# Side-chain edits in a minibinder against a HemN C-terminal domain-containing protein

The target is a HemN C-terminal domain-containing protein from Chloroflexota.

Target sequence: MFPASSSSSPARPAFPRTPATISALRIDRETEIGETMMMGLRLTREGVSRARFQARFGADFVDIFAEQIARMLDFGLLEWVGEPEDALRLSPRGYLLGNRVFQEFV

Starting binder sequence: SSEEFREMVSMTRFLLRRRLRKLPGASPEQRARLEAALPRLPERFRELLRRRGGRARPEDVLAEVRREVWRELQ

Co-folded model of the target and the binder:
Amino acid sequence: MFPASSSSSPARPAFPRTPATISALRIDRETEIGETMMMGLRLTREGVSRARFQARFGADFVDIFAEQIARMLDFGLLEWVGEPEDALRLSPRGYLLGNRVFQEFV
Amino acid sequence: SSEEFREMVSMTRFLLRRRLRKLPGASPEQRARLEAALPRLPERFRELLRRRGGRARPEDVLAEVRREVWRELQ
Repeated sequence: MFPASSSSSPARPAFPRTPATISALRIDRETEIGETMMMGLRLTREGVSRARFQARFGADFVDIFAEQIARMLDFGLLEWVGEPEDALRLSPRGYLLGNRVFQEFV
Repeated sequence: SSEEFREMVSMTRFLLRRRLRKLPGASPEQRARLEAALPRLPERFRELLRRRGGRARPEDVLAEVRREVWRELQ
């Protein structure tokens, strides 16, 4: 468990923007999905949980990234975990070649 | 672990920068605000973990920190 500390954000710039400017910083669902794959694969040994992903995004990442996953499985850089395929993670070789794998999802 | 924490910070920094590069409407001021916010990521992670207690999953913490920083660029 990491220790806690307090923080505060600085004040915003003096020229707030129109609604169009605010929506220019809006993150689309596709970008958030790719980030989730990359972080799950990179940061965890259990990989990205299929059930957890579907609960968060309302979609199965297998359907979203079918070609990328098939390719990385064929190269031996990703592997399924669980029974049946509950989570997708880096294989040991994929861990060594991590950037090659992450490019497929972001 | 301390190695995991460092990787969480590094990855969050990478993804926030990537988001901003992909957005054609980001102003120079918003880009500068992001860069000014990045050194404080470790403190933000520590604060969020304190607030959520010992049961926070890493991916939830990462998503929350990214959302907080992004909101502040407005």

All structures and effects on binding described here are computed, and none has been measured.

## The interface margins and helices 2 and 3

Arg55Val, in a loop of the binder, is predicted to leave affinity essentially unchanged. Neither arginine nor valine makes a steady contact with the target, so the lost charge appears to matter little, although the pose shifts. The starting design remains the parent, the best design so far and the basis of the next variant.

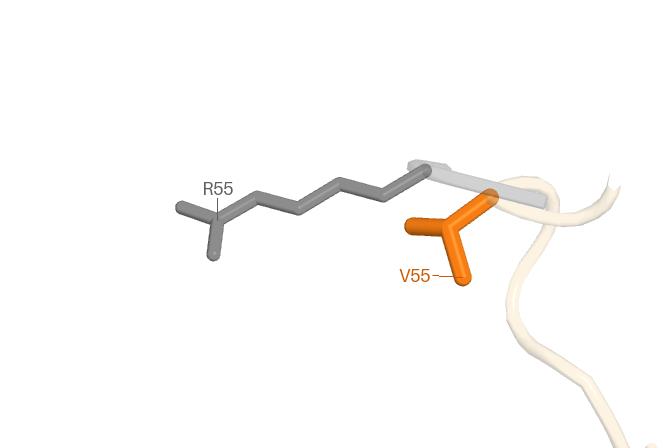
Arg55Val, with no target residue near enough to draw; close-ups show the old side chain in gray, the new one in orange and target residues in blue. Here and below, any dashes link polar atoms that lie close in one sampled model; the text goes by what most predictions agree on, which may be fewer bonds.

The variant combining Leu20Ile, Arg33Phe and Arg66Phe is predicted to bind more weakly and is not kept. In the parent, Arg66 on helix 3 forms a salt bridge with target Glu35 and rests against target Met39, though it also lies near the like charge of target Arg56. Binder Leu20 only grazes target Leu25, and binder Arg33 has no steady partner. The variant cannot be placed reliably on the target, and no single edit can be blamed.

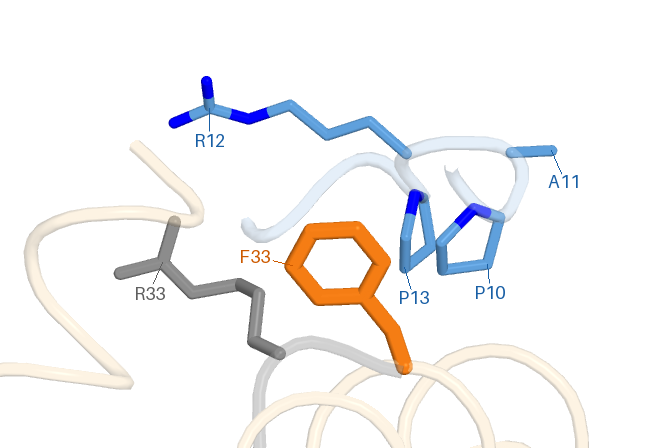
Arg33Phe beside target Pro10, Ala11, Arg12 and Pro13.

Arg33Trp alone is expected to reduce affinity, and the parent stands. The contacts do not explain this, since the helix 2 arginine has no persistent interaction with the target and the variant has no dependable pose. Both variants with an aromatic residue here fare poorly, which may mean that the position prefers a flexible, polar side chain.

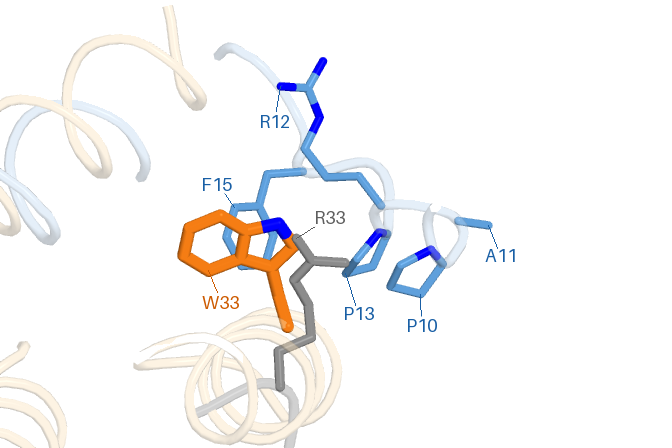
Arg33Trp beside target Pro10, Ala11, Arg12, Pro13 and Phe15.

Leu73Phe, at the end of helix 3, is predicted to be tolerated without benefit and is not adopted. The leucine brushes target Leu25, whereas the larger ring finds no lasting contact. As the pose shifts, binder Arg18, Lys22 and Leu23 gain packing against target Met38, Thr31 and Ala24, respectively, while binder Met11 leaves target Met39. These changes may roughly cancel.

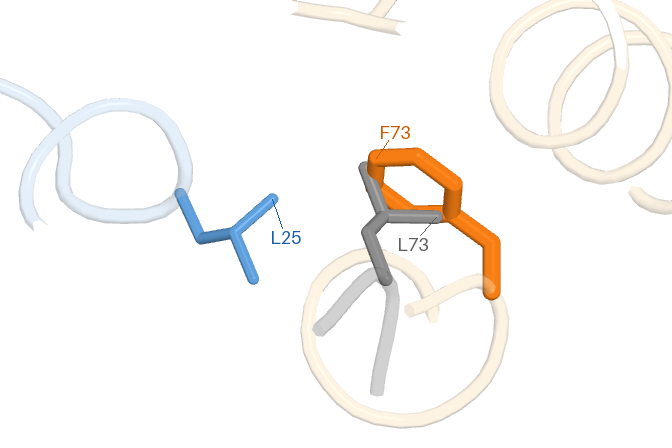
Leu73Phe with target Leu25.

Gly53Arg has no appreciable effect on predicted affinity, so the parent is retained. The pose moves, but this binder loop position engages the target with neither residue, and the added charge gains no partner across the interface.

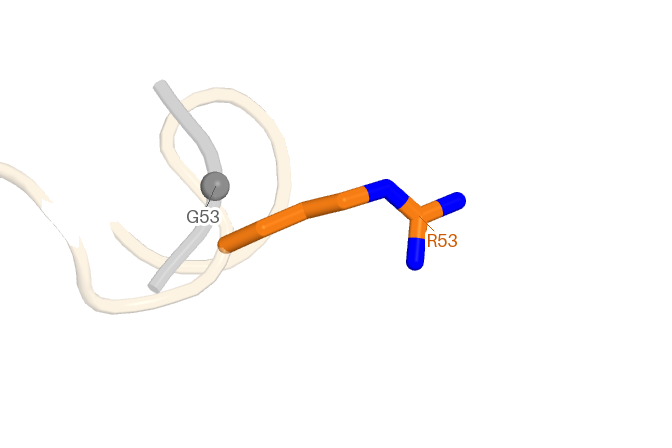
Gly53Arg, with the old binder laid onto the new pose and no target residue close enough to draw.

## The surface around target Leu25, Ile27 and Glu35

Together, Leu15Ile, Ala26Val and Glu47Phe are predicted to be damaging and are dropped. The parent's Leu15, on helix 1, lies against target Glu35 and Met39, while its loop residue Ala26 skims target Leu25 and its helix 2 residue Glu47 makes no steady contact. A β-branched isoleucine could fit the helix and the target surface less well than leucine. With simultaneous edits and an uncertain pose, however, that remains conjecture.

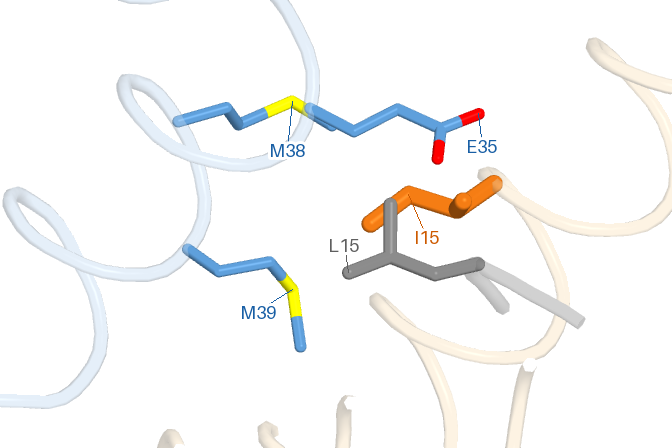
Leu15Ile with target Glu35, Met38 and Met39.

A variant carrying Lys22Ala, Leu23Ile and Ala26Tyr is expected to reduce affinity and is set aside. These edits span the end of helix 1 and the following loop, where the parent's Lys22 hydrogen-bonds to target Thr31, its Leu23 sits against target Leu25, and its Ala26 lightly meets the same leucine. Alanine cannot supply that side-chain hydrogen bond, and the other edits add branching and bulk. No reliable pose emerges to show which change matters.

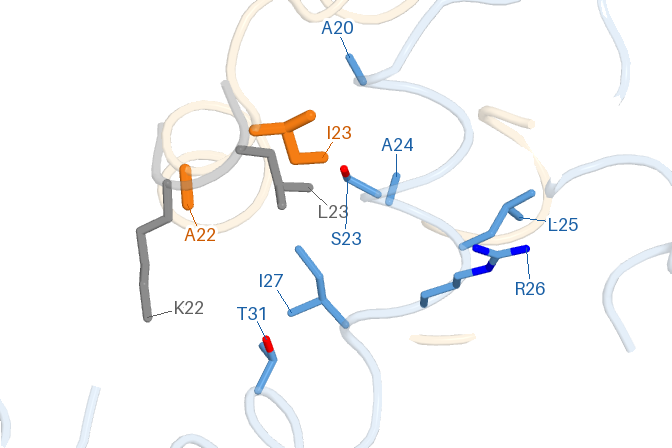
Leu23Ile and Lys22Ala with target Ala20, Ser23 through Ile27, and Thr31.

Arg71Lys, on helix 3, is predicted to be neutral and is not carried forward. The edit preserves the positive charge, and despite a shift in pose, neither side chain interacts consistently with the target.

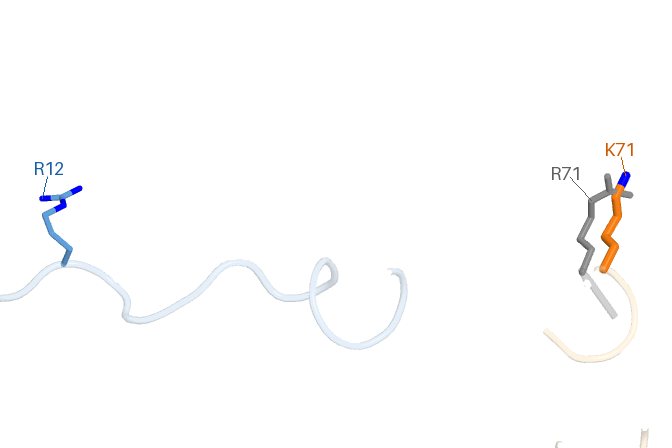
Arg71Lys with target Arg12.

With Leu23Phe, the binder is predicted to bind more tightly. The loop leucine reaches only target Leu25, whereas phenylalanine, in a shifted pose, spreads across target Ala24, Leu25, Arg26 and Ile27. The broad, flat ring probably covers this partly hydrophobic target loop more completely than an aliphatic side chain can. This variant becomes the parent.

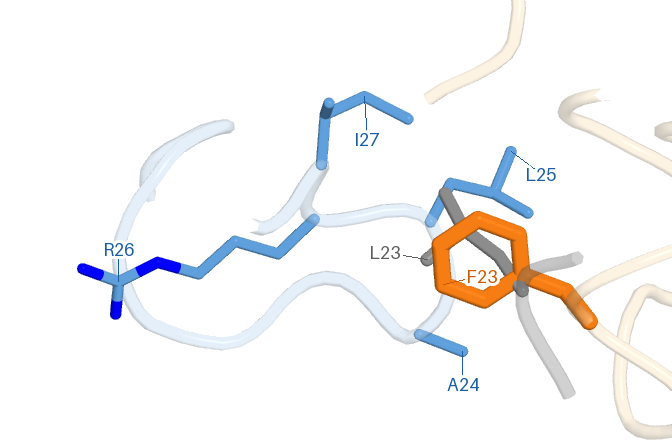
Leu23Phe with target Ala24, Leu25, Arg26 and Ile27.

Lys22Asn, Glu59Gln and Leu73Met are jointly expected to reduce affinity sharply, leaving the parent in place. They alter the binder's hydrogen bond from Lys22 to target Thr31, its salt bridge from Glu59 to target Arg52, and its packing of Leu73 against target Leu25. Asparagine is shorter than lysine, glutamine is uncharged, and methionine is more flexible than leucine. Any of these could contribute, but the variant's binding mode is unresolved.

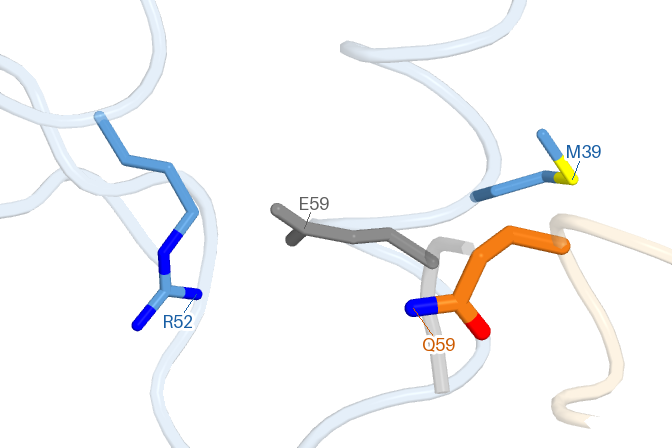
Glu59Gln with target Met39 and Arg52.

The combination of Phe23Trp, Gln30Asp and Trp70Tyr is predicted to bind far more weakly and is discarded. In the parent, all three positions converge on target Leu25: Phe23 covers its loop, Gln30 leans on it from helix 2, and Trp70 on helix 3 hydrogen-bonds to its backbone while contacting both it and target Ile27. Remodelling the whole cluster plausibly spoils its fit, although no trustworthy pose is available and the edits cannot be separated.

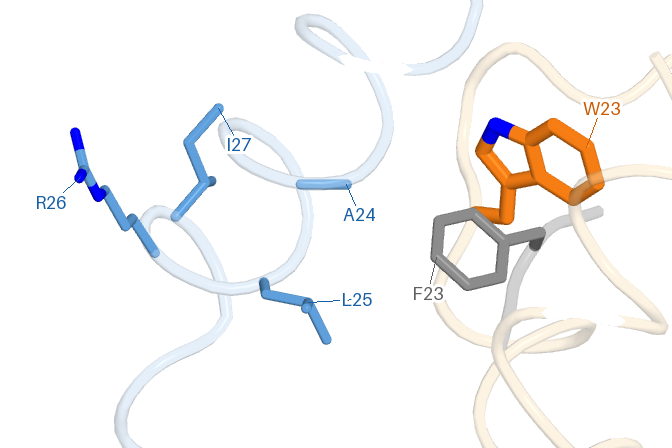
Phe23Trp with target Ala24, Leu25, Arg26 and Ile27.

## Helices 1 and 3 around target Met38 and Met39

Ala63Glu is predicted to be tolerated, with no gain, and the parent is unchanged. On helix 3, the alanine scarcely reaches target Arg56, while glutamate forms a salt bridge with it. The pose shifts, bringing binder Arg18 onto target Met38 but parting binder Met11 from target Met38, binder Leu20 from target Leu25, and binder Lys22 from target Thr31. These losses may offset the new ion pair.

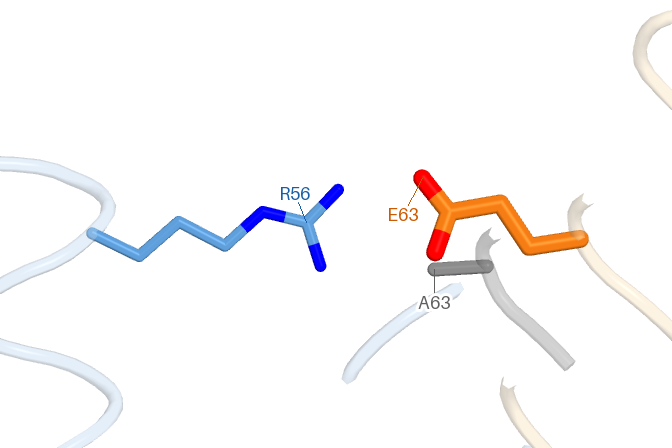
Ala63Glu with target Arg56.

Leu15Asn is predicted to be severely damaging and is not kept. The parent's leucine lies against target Glu35 and Met39, and with asparagine the binder has no well-defined placement. A short polar amide probably gives up hydrophobic packing and is costly to bury. The earlier variant containing Leu15Ile hints that shape may matter too, but only the present variant isolates the position.

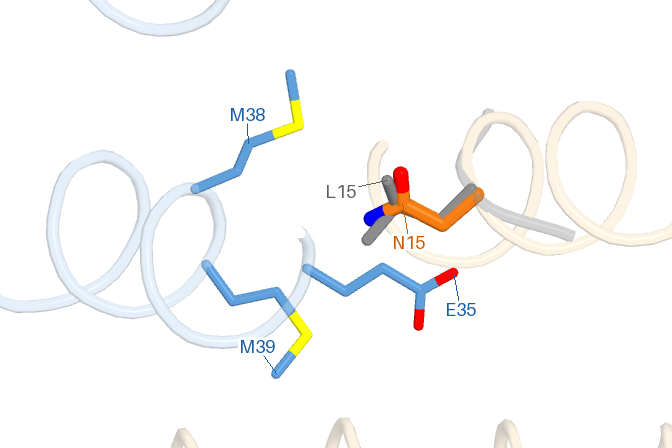
Leu15Asn, with the variant laid onto the earlier design's pose, beside target Glu35, Met38 and Met39.

Glu59Ile is expected to enhance affinity greatly. This helix 3 position exchanges a salt bridge with target Arg52 for packing against target Met39. Elsewhere, binder Leu20 loses contact with target Leu25, and binder Leu62 with target Leu43. Covering the methionine with a nonpolar side chain is probably worth more than an ion pair that competes with water. Removing the charge may not suffice, since the variant containing Glu59Gln fares badly, albeit with other edits present. The new parent carries Leu23Phe and Glu59Ile.

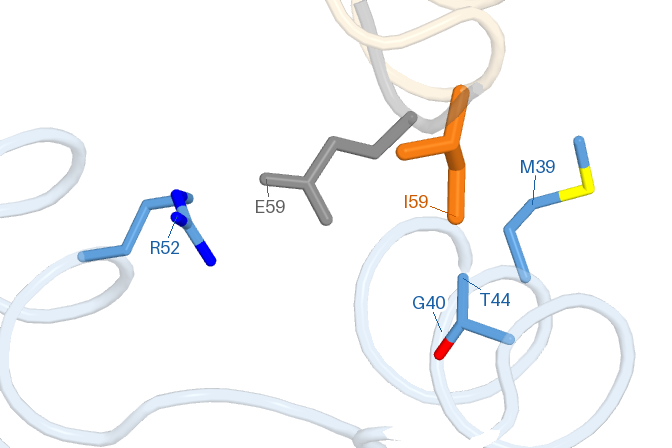
Glu59Ile with target Met39, Gly40, Thr44 and Arg52.

With Arg19Leu, Leu62Phe and Leu73Arg, the binder is predicted to bind much more weakly, and the parent is retained. Binder Arg19 on helix 1 ordinarily lies along target Ile27 and Glu35 and forms a salt bridge with the latter, which leucine cannot do. The other edits add bulk where binder Leu62 meets target Met39 and charge where binder Leu73 meets target Leu25. Each is a plausible liability, but the pose is too uncertain to distinguish them.

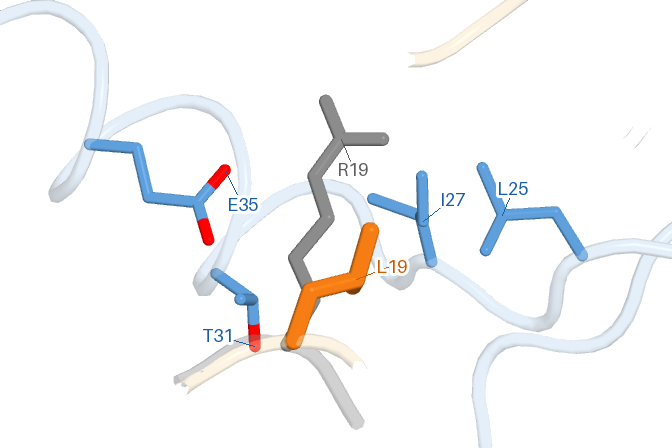
Arg19Leu with target Leu25, Ile27, Thr31 and Glu35.

Ala63Gly on its own is expected to reduce affinity substantially, so this variant is set aside. The alanine's marginal contact with target Arg56 disappears and the pose shifts. Binder Glu7 and Met11 lose packing against target Leu43 and Met38, respectively, and binder Lys22 loses its hydrogen bond to target Thr31. Binder Arg18 gains a hydrogen bond to that threonine's backbone and a contact with target Met38. Glycine may loosen helix 3 in this particular sequence, as the lost local contact seems too slight to explain the result.

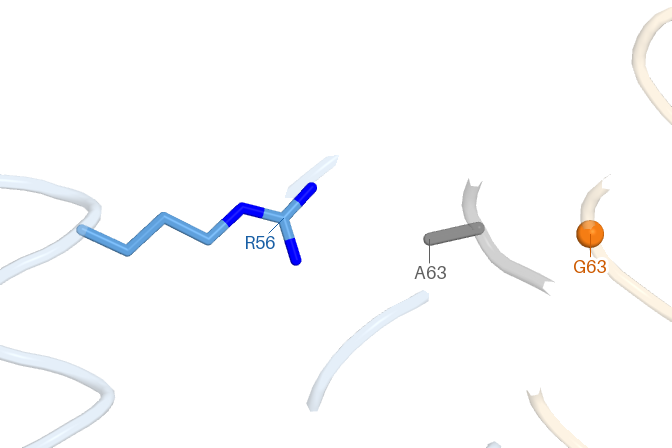
Ala63Gly with target Arg56.

Met11Phe, Ala63Gly and Arg66Val together are predicted to be advantageous, and all are carried forward. On helix 1, phenylalanine keeps the methionine's contacts with target Met38, Met39, Arg42 and Leu43 and extends to target Asn99 and Phe102. Binder Gly63 just grazes target Met39, while valine at binder position 66 gives up the salt bridge with target Glu35 and finds no steady replacement.

In the shifted pose, binder Phe14 reaches target Val106, and binder Arg18 engages target Met38 and the Thr31 backbone. Binder Glu7 loses target Leu43, and binder Leu15 loses target Glu35 and Met38. The wider aromatic packing is a plausible source of the gain, but no variant isolates it. Because Ala63Gly alone is predicted to be strongly damaging, its cost is apparently outweighed or altered by the accompanying edits.

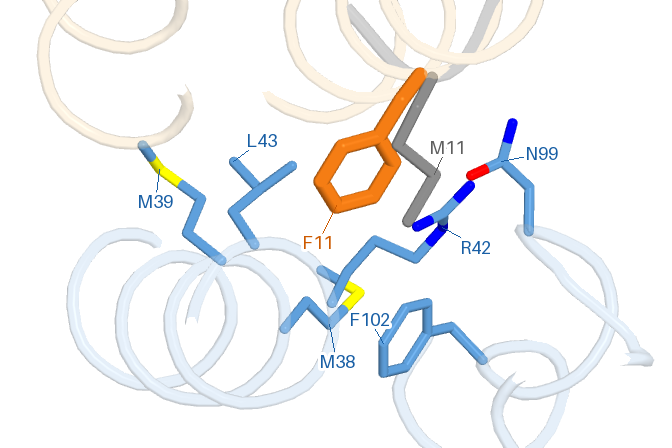
Met11Phe, with the old binder laid onto the new pose, beside target Met38, Met39, Arg42, Leu43, Asn99 and Phe102.

## The whole interface

The best design carries Met11Phe, Leu23Phe, Glu59Ile, Ala63Gly and Arg66Val. It is predicted to bind far more tightly than the starting design, with a confidently modelled interface.

Final binder sequence: SSEEFREMVSFTRFLLRRRLRKFPGASPEQRARLEAALPRLPERFRELLRRRGGRARPIDVLGEVVREVWRELQ

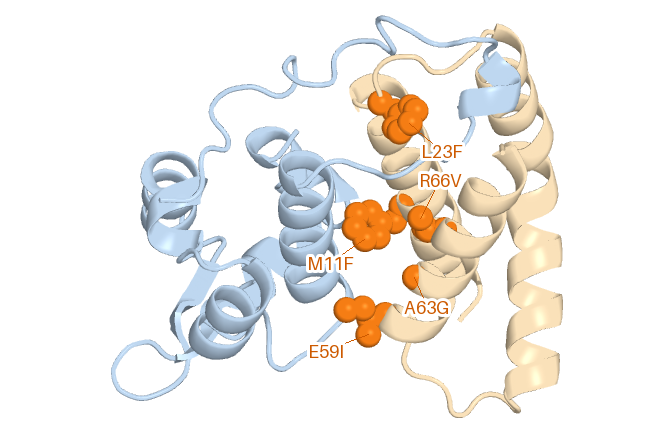
The final complex, with the target in pale blue, the binder in pale orange and side chains that differ from the start as orange spheres.

The predictions favor hydrophobic coverage of two target regions. Around target Met38, Met39 and Leu43, they favor leucine at binder position 15 and isoleucine at position 59, each supported by a single edit, and phenylalanine at position 11, supported only in combination. Binder Phe14 and Leu62 complete this patch. On the loop around target Leu25, they favor phenylalanine at binder position 23, alongside the retained Gln30, Leu73 and Trp70, the last of which also hydrogen-bonds to the target backbone.

Polar contacts border these patches in the final model. Binder Glu7, Arg19 and Arg57 pair with target Arg42, Glu35 and Glu46, respectively, though none of these pairs is tested alone. A salt bridge is no guarantee of better predicted affinity, since one added at binder position 63 brings no gain and those at positions 59 and 66 are given up in improved variants.

The predictions disfavor a small polar residue at binder position 15, a bulky aromatic at position 33, and glycine at position 63 without accompanying edits. They also disfavor remodelling several binder residues around target Leu25 at once, and show no benefit from the edits tried at the non-contacting binder positions 53, 55 and 71.